The target is a bacterial protein annotated as part of a plasmid stabilization system, possibly a single domain of it, and the binder is a nanobody. The site spans strands of the target and the loops and helices beside them.

Target sequence: MKIVESHKFRKSFNSLDISVKRKTQKQFNLFLQNVFHPSLNTEKLEPKNKNIWSFRIDKNFRVIFTFTDKEKIYILDIGPHNIYKKIK

Starting nanobody: QVQLQESGGGVVGPGGSLRLACAFSGRTSSIAQMAWFRQTPGEERDFVAAISLSSGRKSYGDFVEGRFTITRDNAKNTVNLQMNFLKPEDTADYYCAALDIPNSDNAELYWGQGTQVTVSS

Predicted complex (target, then binder):
């Protein structure tokens, strides 16, 4: 599994506290090893036709992404648990 | 569409073994990963094991502790879970899941109906 990062994700990530950045790196490593890792709570977001997924960094932060193929994901953003309300 | 059917559940004594099978059919060429989960009444589903259909990489939940093995039979389109040294705590409904990625717009997680495993003390 390979990860491609959006420009928006890079800006959001760079603005995070160092502790959240470290947790994010840890969760990416878990995701690359196992999409179903229990700490990720990987889920497809509503509405399902948007094909947007999320996984958890901690109780406060989530990553939102899409699957582009069987071996690649595209990271849309990182932010608070309500970040999907900002997606059109 | 992907269809999943679990089998192989049953009743076994502590320390016993069971082999679960998940047959998958329909559009199978776009399945990226297969997994097993388990659930007890009133609880959320717990991750048991997963296998990547492209790389063959396997992953297990911590509670497995080397007791379970996930394998794929490409000829039969099945994924199996060999469960050894079963404990009463392993009693649950076991569900097969498939992560299907036919294209960037249609990724979906499909679930089977489950098969009951009971480990009686």
């Amino acid at each position: 599994m390979k990860i491609v990062e959006s420009h928006k994700f890079r800006k959001s990530f760079n603005s995070l506290d160092i502790s959240v950045k470290r947790k994010t790196q840890k969760q990416f490593n878990l995701f690359l090893q196992n999409v179903f890792h229990p700490s990720l709570n990987t889920e497809k977001l509503e509405p399902k036709n948007k094909n947007i997924w999320s996984f958890r960094i901690d109780k406060n932060f989530r990553v939102i992404f899409t699957f582009t193929d069987k071996e690649k994901i595209y990271i849309l953003d990182i932010g608070p648990h309500n970040i999907y309300k900002k997606i059109k | 569409q992907v269809q999943l059917q679990e089998s192989g559940g049953g009743v076994v004594g502590p320390g016993g073994s069971l082999r679960l099978a998940c047959a998958f059919s329909g559009r199978t060429s776009s399945i990226a990963q297969m997994a097993w989960f388990r659930q007890t009444p009133g609880e959320e589903r717990d991750f048991v094991a997963a296998i990547s259909l492209s790389s063959g990489r396997k992953s297990y939940g911590d509670f497995v502790e080397g007791r379970f093995t996930i394998t794929r039979d490409n000829a039969k389109n099945t994924v199996n879970l060999q469960m050894n040294f079963l404990k009463p705590e392993d009693t649950a409904d076991y569900y097969c899941a498939a992560l299907d990625i036919p294209n960037s717009d249609n990724a979906e997680l499909y679930w089977g109906q489950g098969t009951q495993v009971t480990v009686s003390s």

Residues are numbered sequentially along each chain, not by an antibody scheme. All structures and binding effects here are computed rather than measured, and may be mistaken.

At the start, the nanobody's framework residues Phe37 and Phe47 lie against target Phe36, while CDR3 covers target Trp53 and Phe67. Around this hydrophobic patch, the CDRs make polar contacts with target residues including Lys44, Lys70 and Glu71. The starting design is the initial running best, and each mutant is built from and compared with the running best of the moment.

The first mutant, I101Y, replaces a CDR3 isoleucine that rests against target Phe67, Asp69 and Lys70. The result is a large predicted loss, and the change is dropped. No reliable bound arrangement emerges, so the cause can only be inferred: a long, rigid phenol may not fit where a compact branched side chain does.

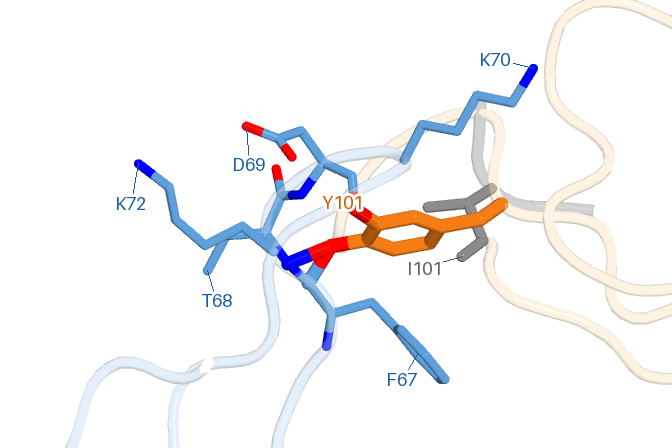
I101Y is shown near target Phe67, Asp69 and Lys70, with the old side chain gray, the new one orange and target residues blue, as in all the close-ups. Throughout, dashed lines are the polar contacts of just the one model drawn; the text follows the consensus of the predictions, so the two can differ.

In R57T+L109R, the binder gives up Arg57 of CDR2, which hydrogen-bonds to the backbone of target Leu32 and touches target Gln33, and Leu109 of CDR3, which contacts target Phe36. Predicted affinity is far lower, and neither change is kept. The model cannot place this mutant with confidence. A charge beside the aromatic patch is a plausible cause, but the two effects cannot be separated.

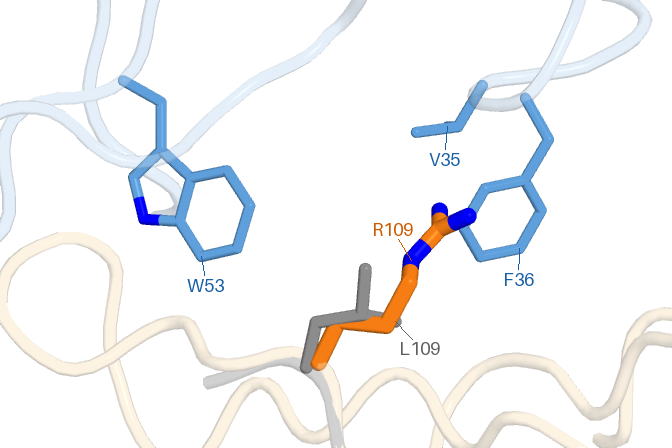
L109R, overlaid on the earlier design's pose, is shown with target Val35, Phe36 and Trp53.

S29F+Q33W alters CDR1, where Ser29 makes a backbone hydrogen bond to target Lys70 and the binder's Gln33 only grazes target Met1, Val35 and Phe36. The pair brings a large predicted gain and becomes the running best. Phe29 keeps the same backbone bond, while Trp33 settles against target Asn34, Val35 and Phe36. The broad indole ring may bury surface that glutamine leaves open, although this mutant alone cannot assign the credit.

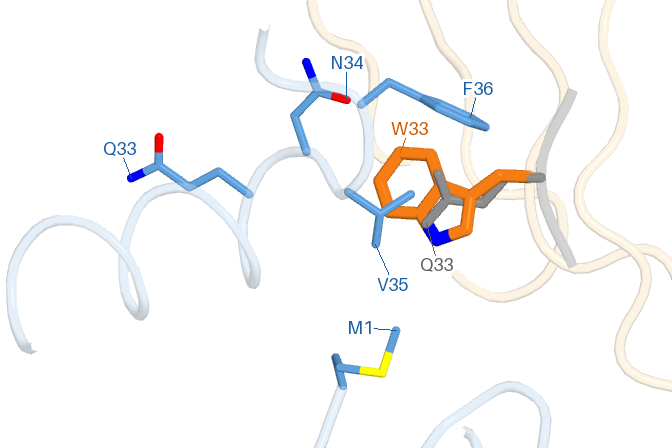
The binder's Q33W is shown with target Met1, Asn34, Val35 and Phe36.

S59R lengthens a CDR2 serine that hydrogen-bonds to the backbone of target Gln33 and touches target Asn34. Predicted affinity is lower, so serine stays. Arg59 retains both interactions and leans further onto target Gln33, but the binder's Arg57 loses its packing there. The two arginines may compete for space and repel each other.

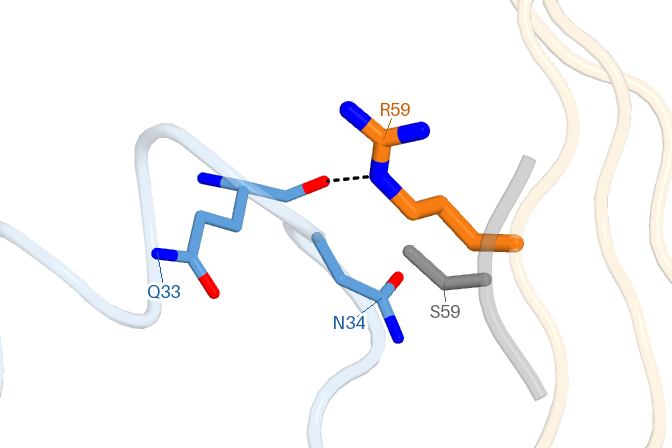
S59R is shown beside target Gln33 and Asn34.

S54Y changes another CDR2 serine, this one hydrogen-bonded to target Glu71. It is predicted to be damaging and is discarded. Tyr54 still bonds to the glutamate and also lies against it, so the contacts do not explain the loss.

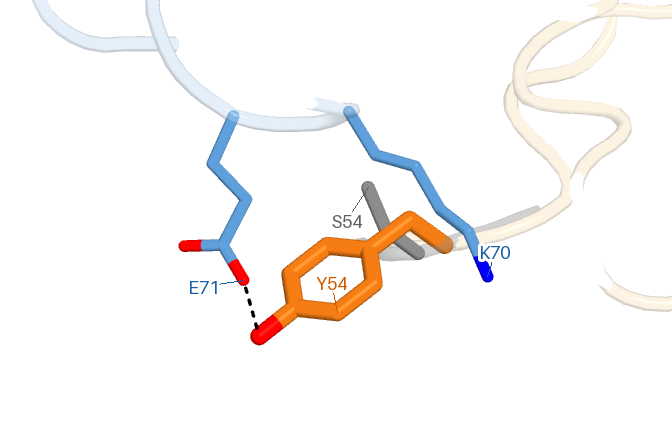
S54Y is shown with target Lys70 and Glu71.

N106S shortens a CDR3 asparagine that only brushes target Asn51. The change is predicted to be tolerated but brings no advantage, and is not adopted. Ser106 makes the same marginal contact, which suggests that neither small polar side chain contributes much in this design.

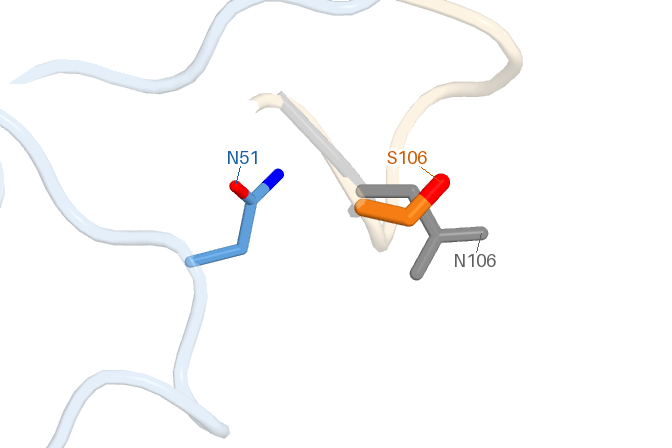
N106S is shown next to target Asn51.

E108Y removes the CDR3 glutamate that forms a salt bridge with target Lys44. Predicted affinity is essentially unchanged, and the running best keeps Glu108. The tyrosine only skims target Lys44 and Trp53. Elsewhere, binder Asn106 gains a hydrogen bond to target Lys44 and contact with target Asn51, while binder Ser54 loses its bond to target Glu71. The salt bridge may be worth little, or these shifts may offset its removal.

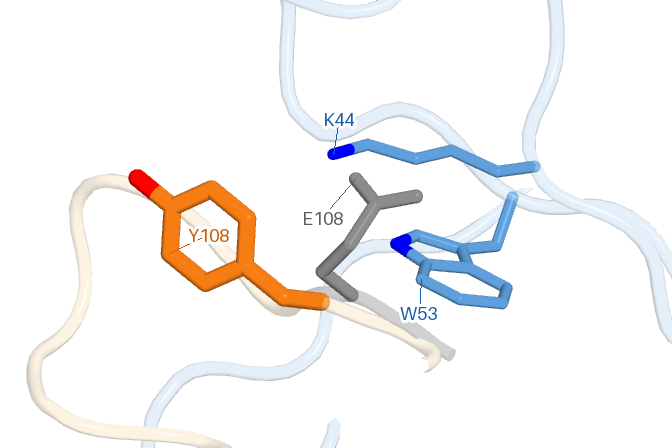
E108Y is shown with target Lys44 and Trp53.

L109H returns, as a single change, to the leucine that contacts target Phe36. It gives a large predicted loss and is set aside. No dependable complex is modelled. Histidine, like the arginine tried here earlier, is polar, so the position probably needs a nonpolar side chain against the target's ring.

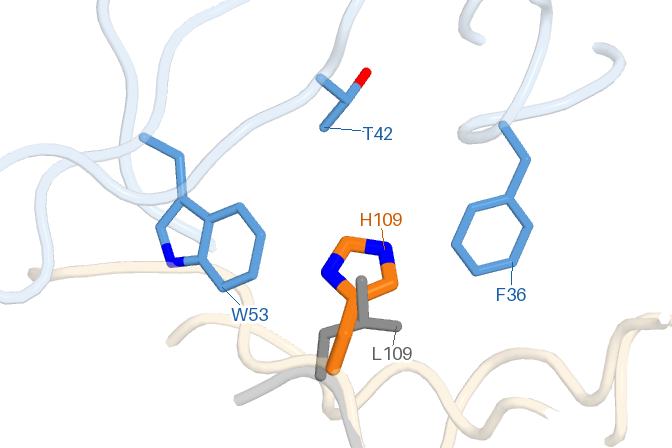
L109H, overlaid on the earlier design's pose, is shown with target Phe36, Thr42 and Trp53.

S52R replaces a CDR2 serine that has no lasting contact with the target. This is predicted to be advantageous, and the mutant becomes the running best. Arg52 lies against target Met1, hydrogen-bonds to the backbone of target Lys70 and forms a salt bridge with target Glu71. Binder Ala50 also comes to touch target Phe36. Arginine's length and positive charge probably let it engage partners beyond the reach of serine.

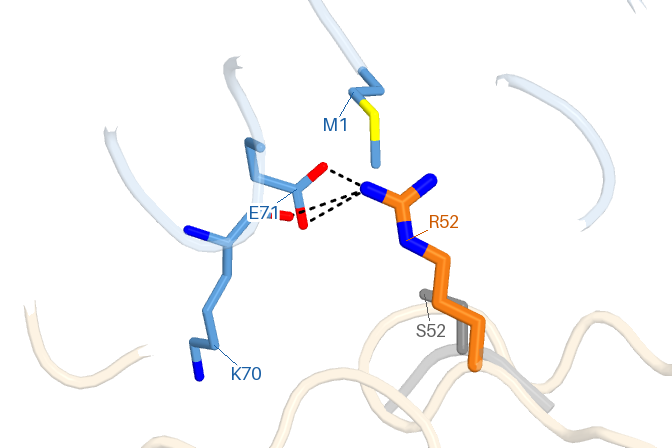
S52R is shown with target Met1, Lys70 and Glu71.

S104N changes a CDR3 serine that rests on target Thr68. A predicted gain follows, and Asn104 is carried forward. Its backbone now hydrogen-bonds to the backbone of that strand residue. Nearby, binder Asn106 bonds to target Lys44 and the backbone of target Lys48, and sits against target Asn51. Since the new bonds come from the main chain and a neighbour, asparagine probably acts by favoring a better-fitting loop shape.

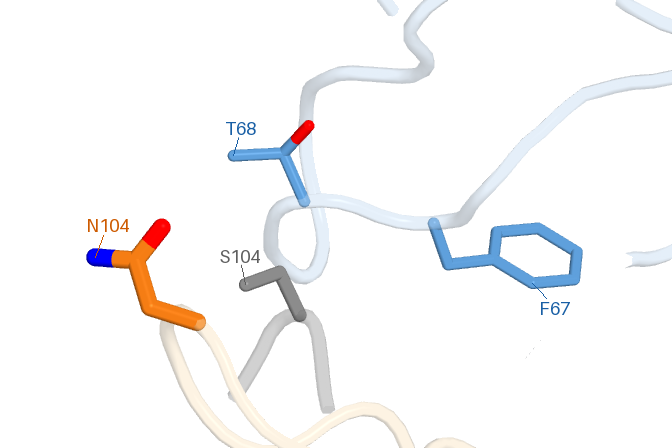
S104N is shown beside target Phe67 and Thr68.

F29S+L53W restores serine at the binder position whose backbone bonds to target Lys70, and enlarges Leu53 of CDR2, which has no persistent target contact. The pair is predicted to be neutral and is not retained. Ser29 keeps the backbone bond, and the binder's new Trp53 also fails to engage the target. Unless the two effects cancel, Phe29 is dispensable, which points to Trp33 as the source of the earlier predicted gain.

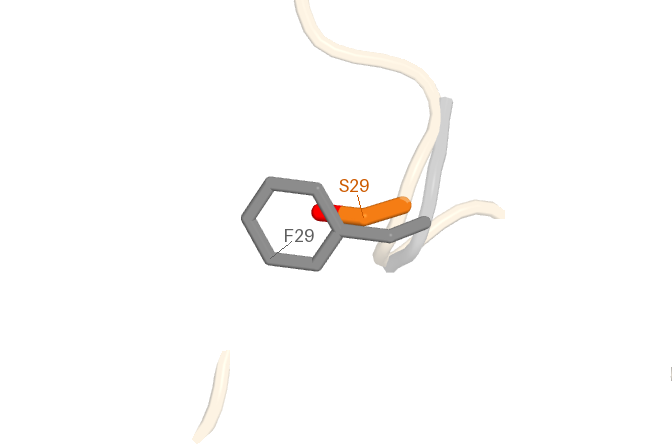
F29S is shown with no target residue close enough to be drawn.

R57S shortens the CDR2 arginine, which by now makes only glancing contact with target Gln33. Predicted affinity stays about level, and the running best stands. Ser57 has no stable contact, and binder Ala50 slips off target Phe36. Arg57 therefore seems to contribute little at this stage.

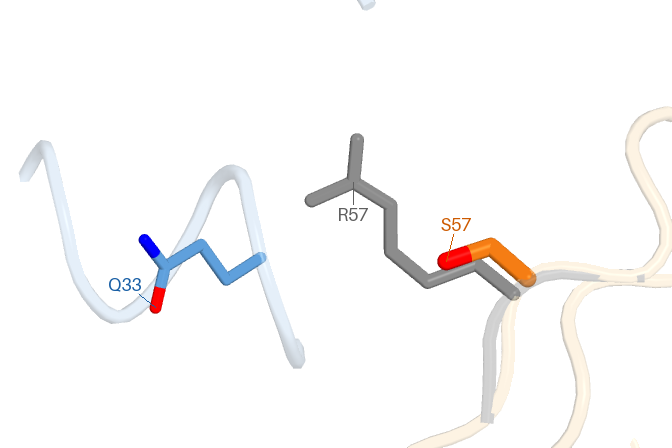
R57S is shown near target Gln33.

A107L enlarges a CDR3 alanine that lies against target Trp53 and Phe67 while its backbone hydrogen-bonds to target Lys44 and Asn51. The change is predicted to be severely damaging and is rejected. The mutant has no well-defined placement on the target. Although leucine suits aromatic neighbours chemically, there is probably room for little more than a methyl group if the backbone is to reach its partners.

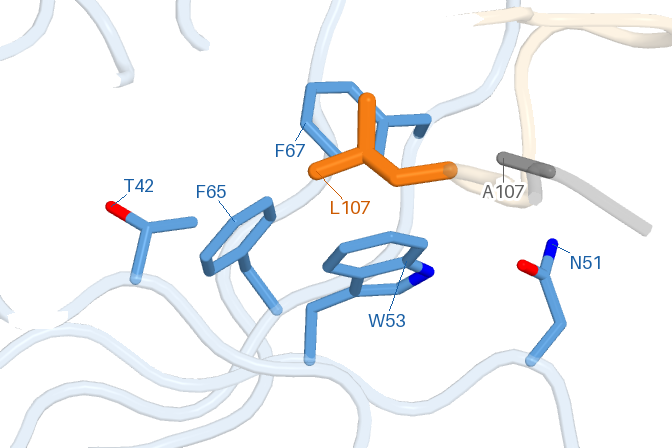
A107L, overlaid on the earlier design's pose, is shown with target Asn51, Trp53, Phe65 and Phe67.

R52F puts an aromatic ring in place of the arginine that engages target Met1, Lys70 and Glu71. Predicted affinity falls sharply, so Arg52 remains. The model finds no convincing binding mode. Phenylalanine can form neither the salt bridge nor the side-chain hydrogen bond, which suggests that arginine's advantage over serine lies in its polar tip rather than in bulk alone.

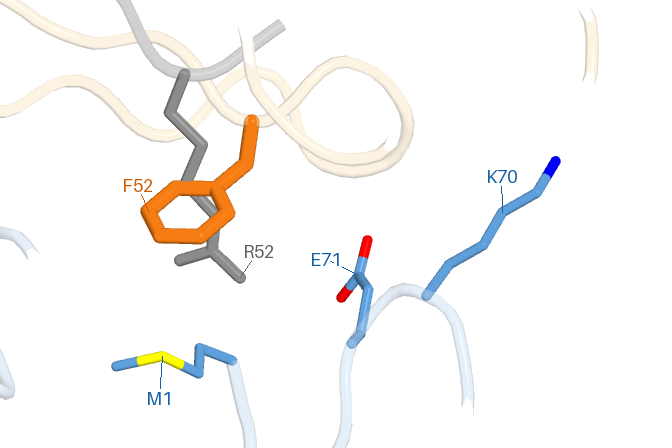
R52F is shown with target Met1, Lys70 and Glu71.

E108Q+L109M alters both the glutamate paired with target Lys44 and the leucine on target Phe36. The combination is predicted to be tolerated, without improvement, and is not carried forward. Gln108 is only loosely in touch with target Lys44 and Trp53, whereas Met109 contacts both target Phe36 and Trp53. This fits a dispensable salt bridge at 108 and a need for nonpolar character at 109.

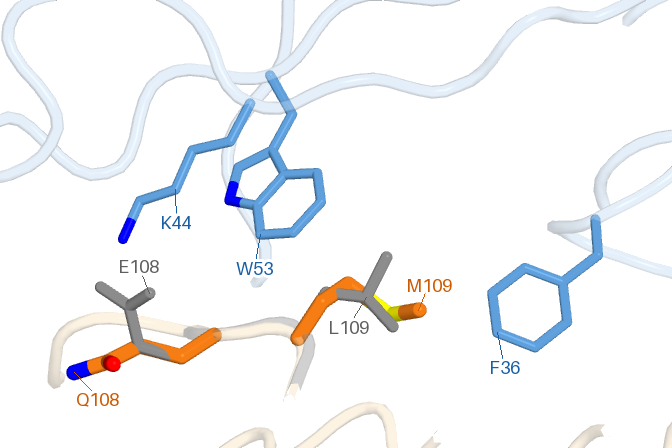
E108Q+L109M is shown with target Phe36, Lys44 and Trp53.

A107Y places an aromatic side chain at the alanine tucked against target Trp53 and Phe67. The outcome is a large predicted loss, and alanine is kept. As with leucine, no trustworthy complex results. That aliphatic and aromatic replacements fare alike points to size as the limit.

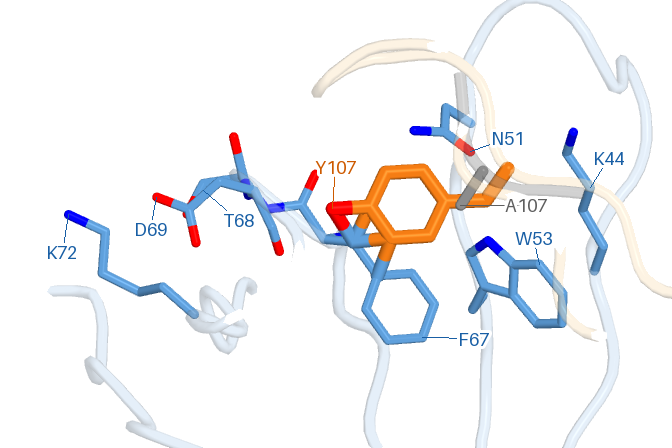
A107Y is shown among target Lys44, Asn51, Trp53 and Phe67.

P102G+N106L changes two CDR3 residues. Pro102 lightly touches target Thr68, and Asn106 now bonds to target Lys44 and the Lys48 backbone while contacting target Asn51. Predicted affinity is much lower, and both changes are dropped. Gly102 makes no steady contact, and Leu106 lies against target Asn49 and Asn51 without the hydrogen bonds. Binder Glu108 gains packing against target Lys44, but binder Asn104 loses its backbone bond to target Thr68. A more flexible loop, the missing amide, or both could be responsible.

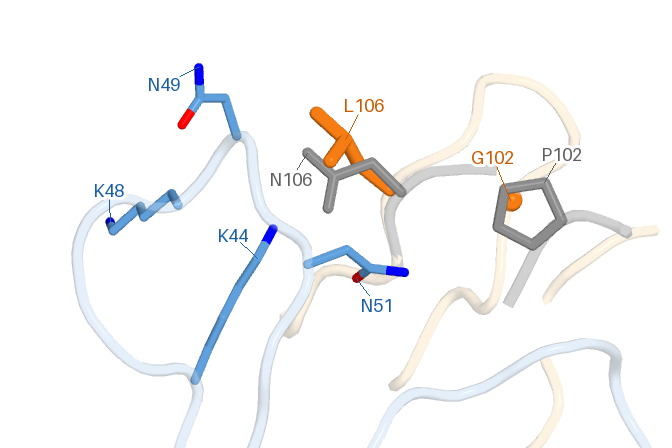
P102G+N106L is shown with target Lys44, Lys48, Asn49 and Asn51.

The best design overall is S29F+Q33W+S52R+S104N, which has a confidently modelled interface and a large predicted gain over the start.

Final nanobody: QVQLQESGGGVVGPGGSLRLACAFSGRTFSIAWMAWFRQTPGEERDFVAAIRLSSGRKSYGDFVEGRFTITRDNAKNTVNLQMNFLKPEDTADYYCAALDIPNNDNAELYWGQGTQVTVSS

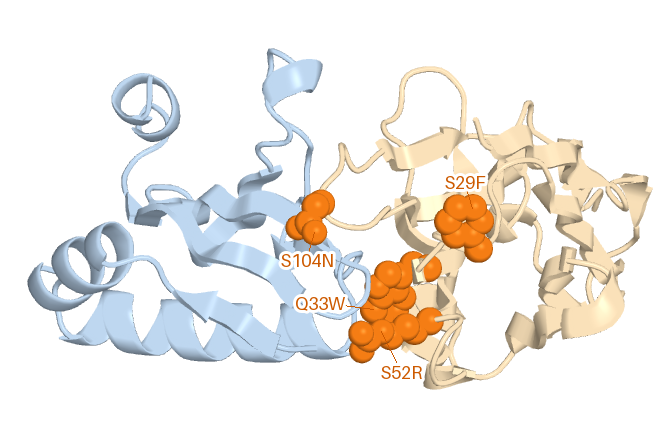
The final complex is shown with the target pale blue, the binder pale orange and the side chains that differ from the start as orange spheres.

The predictions favor a binder that covers target Phe36, Trp53 and Phe67 with closely fitted nonpolar side chains. Trp33 appears to help at target Phe36, alongside the binder's Phe37, Phe47 and Leu99, which are not varied here. Position 109 suits leucine or methionine rather than a polar residue. Bulk is to be avoided at Ala107, as is tyrosine in place of Ile101.

Around that patch, the predictions favor Arg52 reaching target Glu71 and the Lys70 backbone, and Asn104 in a CDR3 loop that pairs with the backbone of target Thr68. Pro102 and Asn106 are best not replaced together, and the small serines at 54 and 59 are preferred to the larger residues tried. Binder positions 29, 53, 57 and 108 appear more permissive, making target Lys44's salt bridge a lower priority than the fit of the hydrophobic core.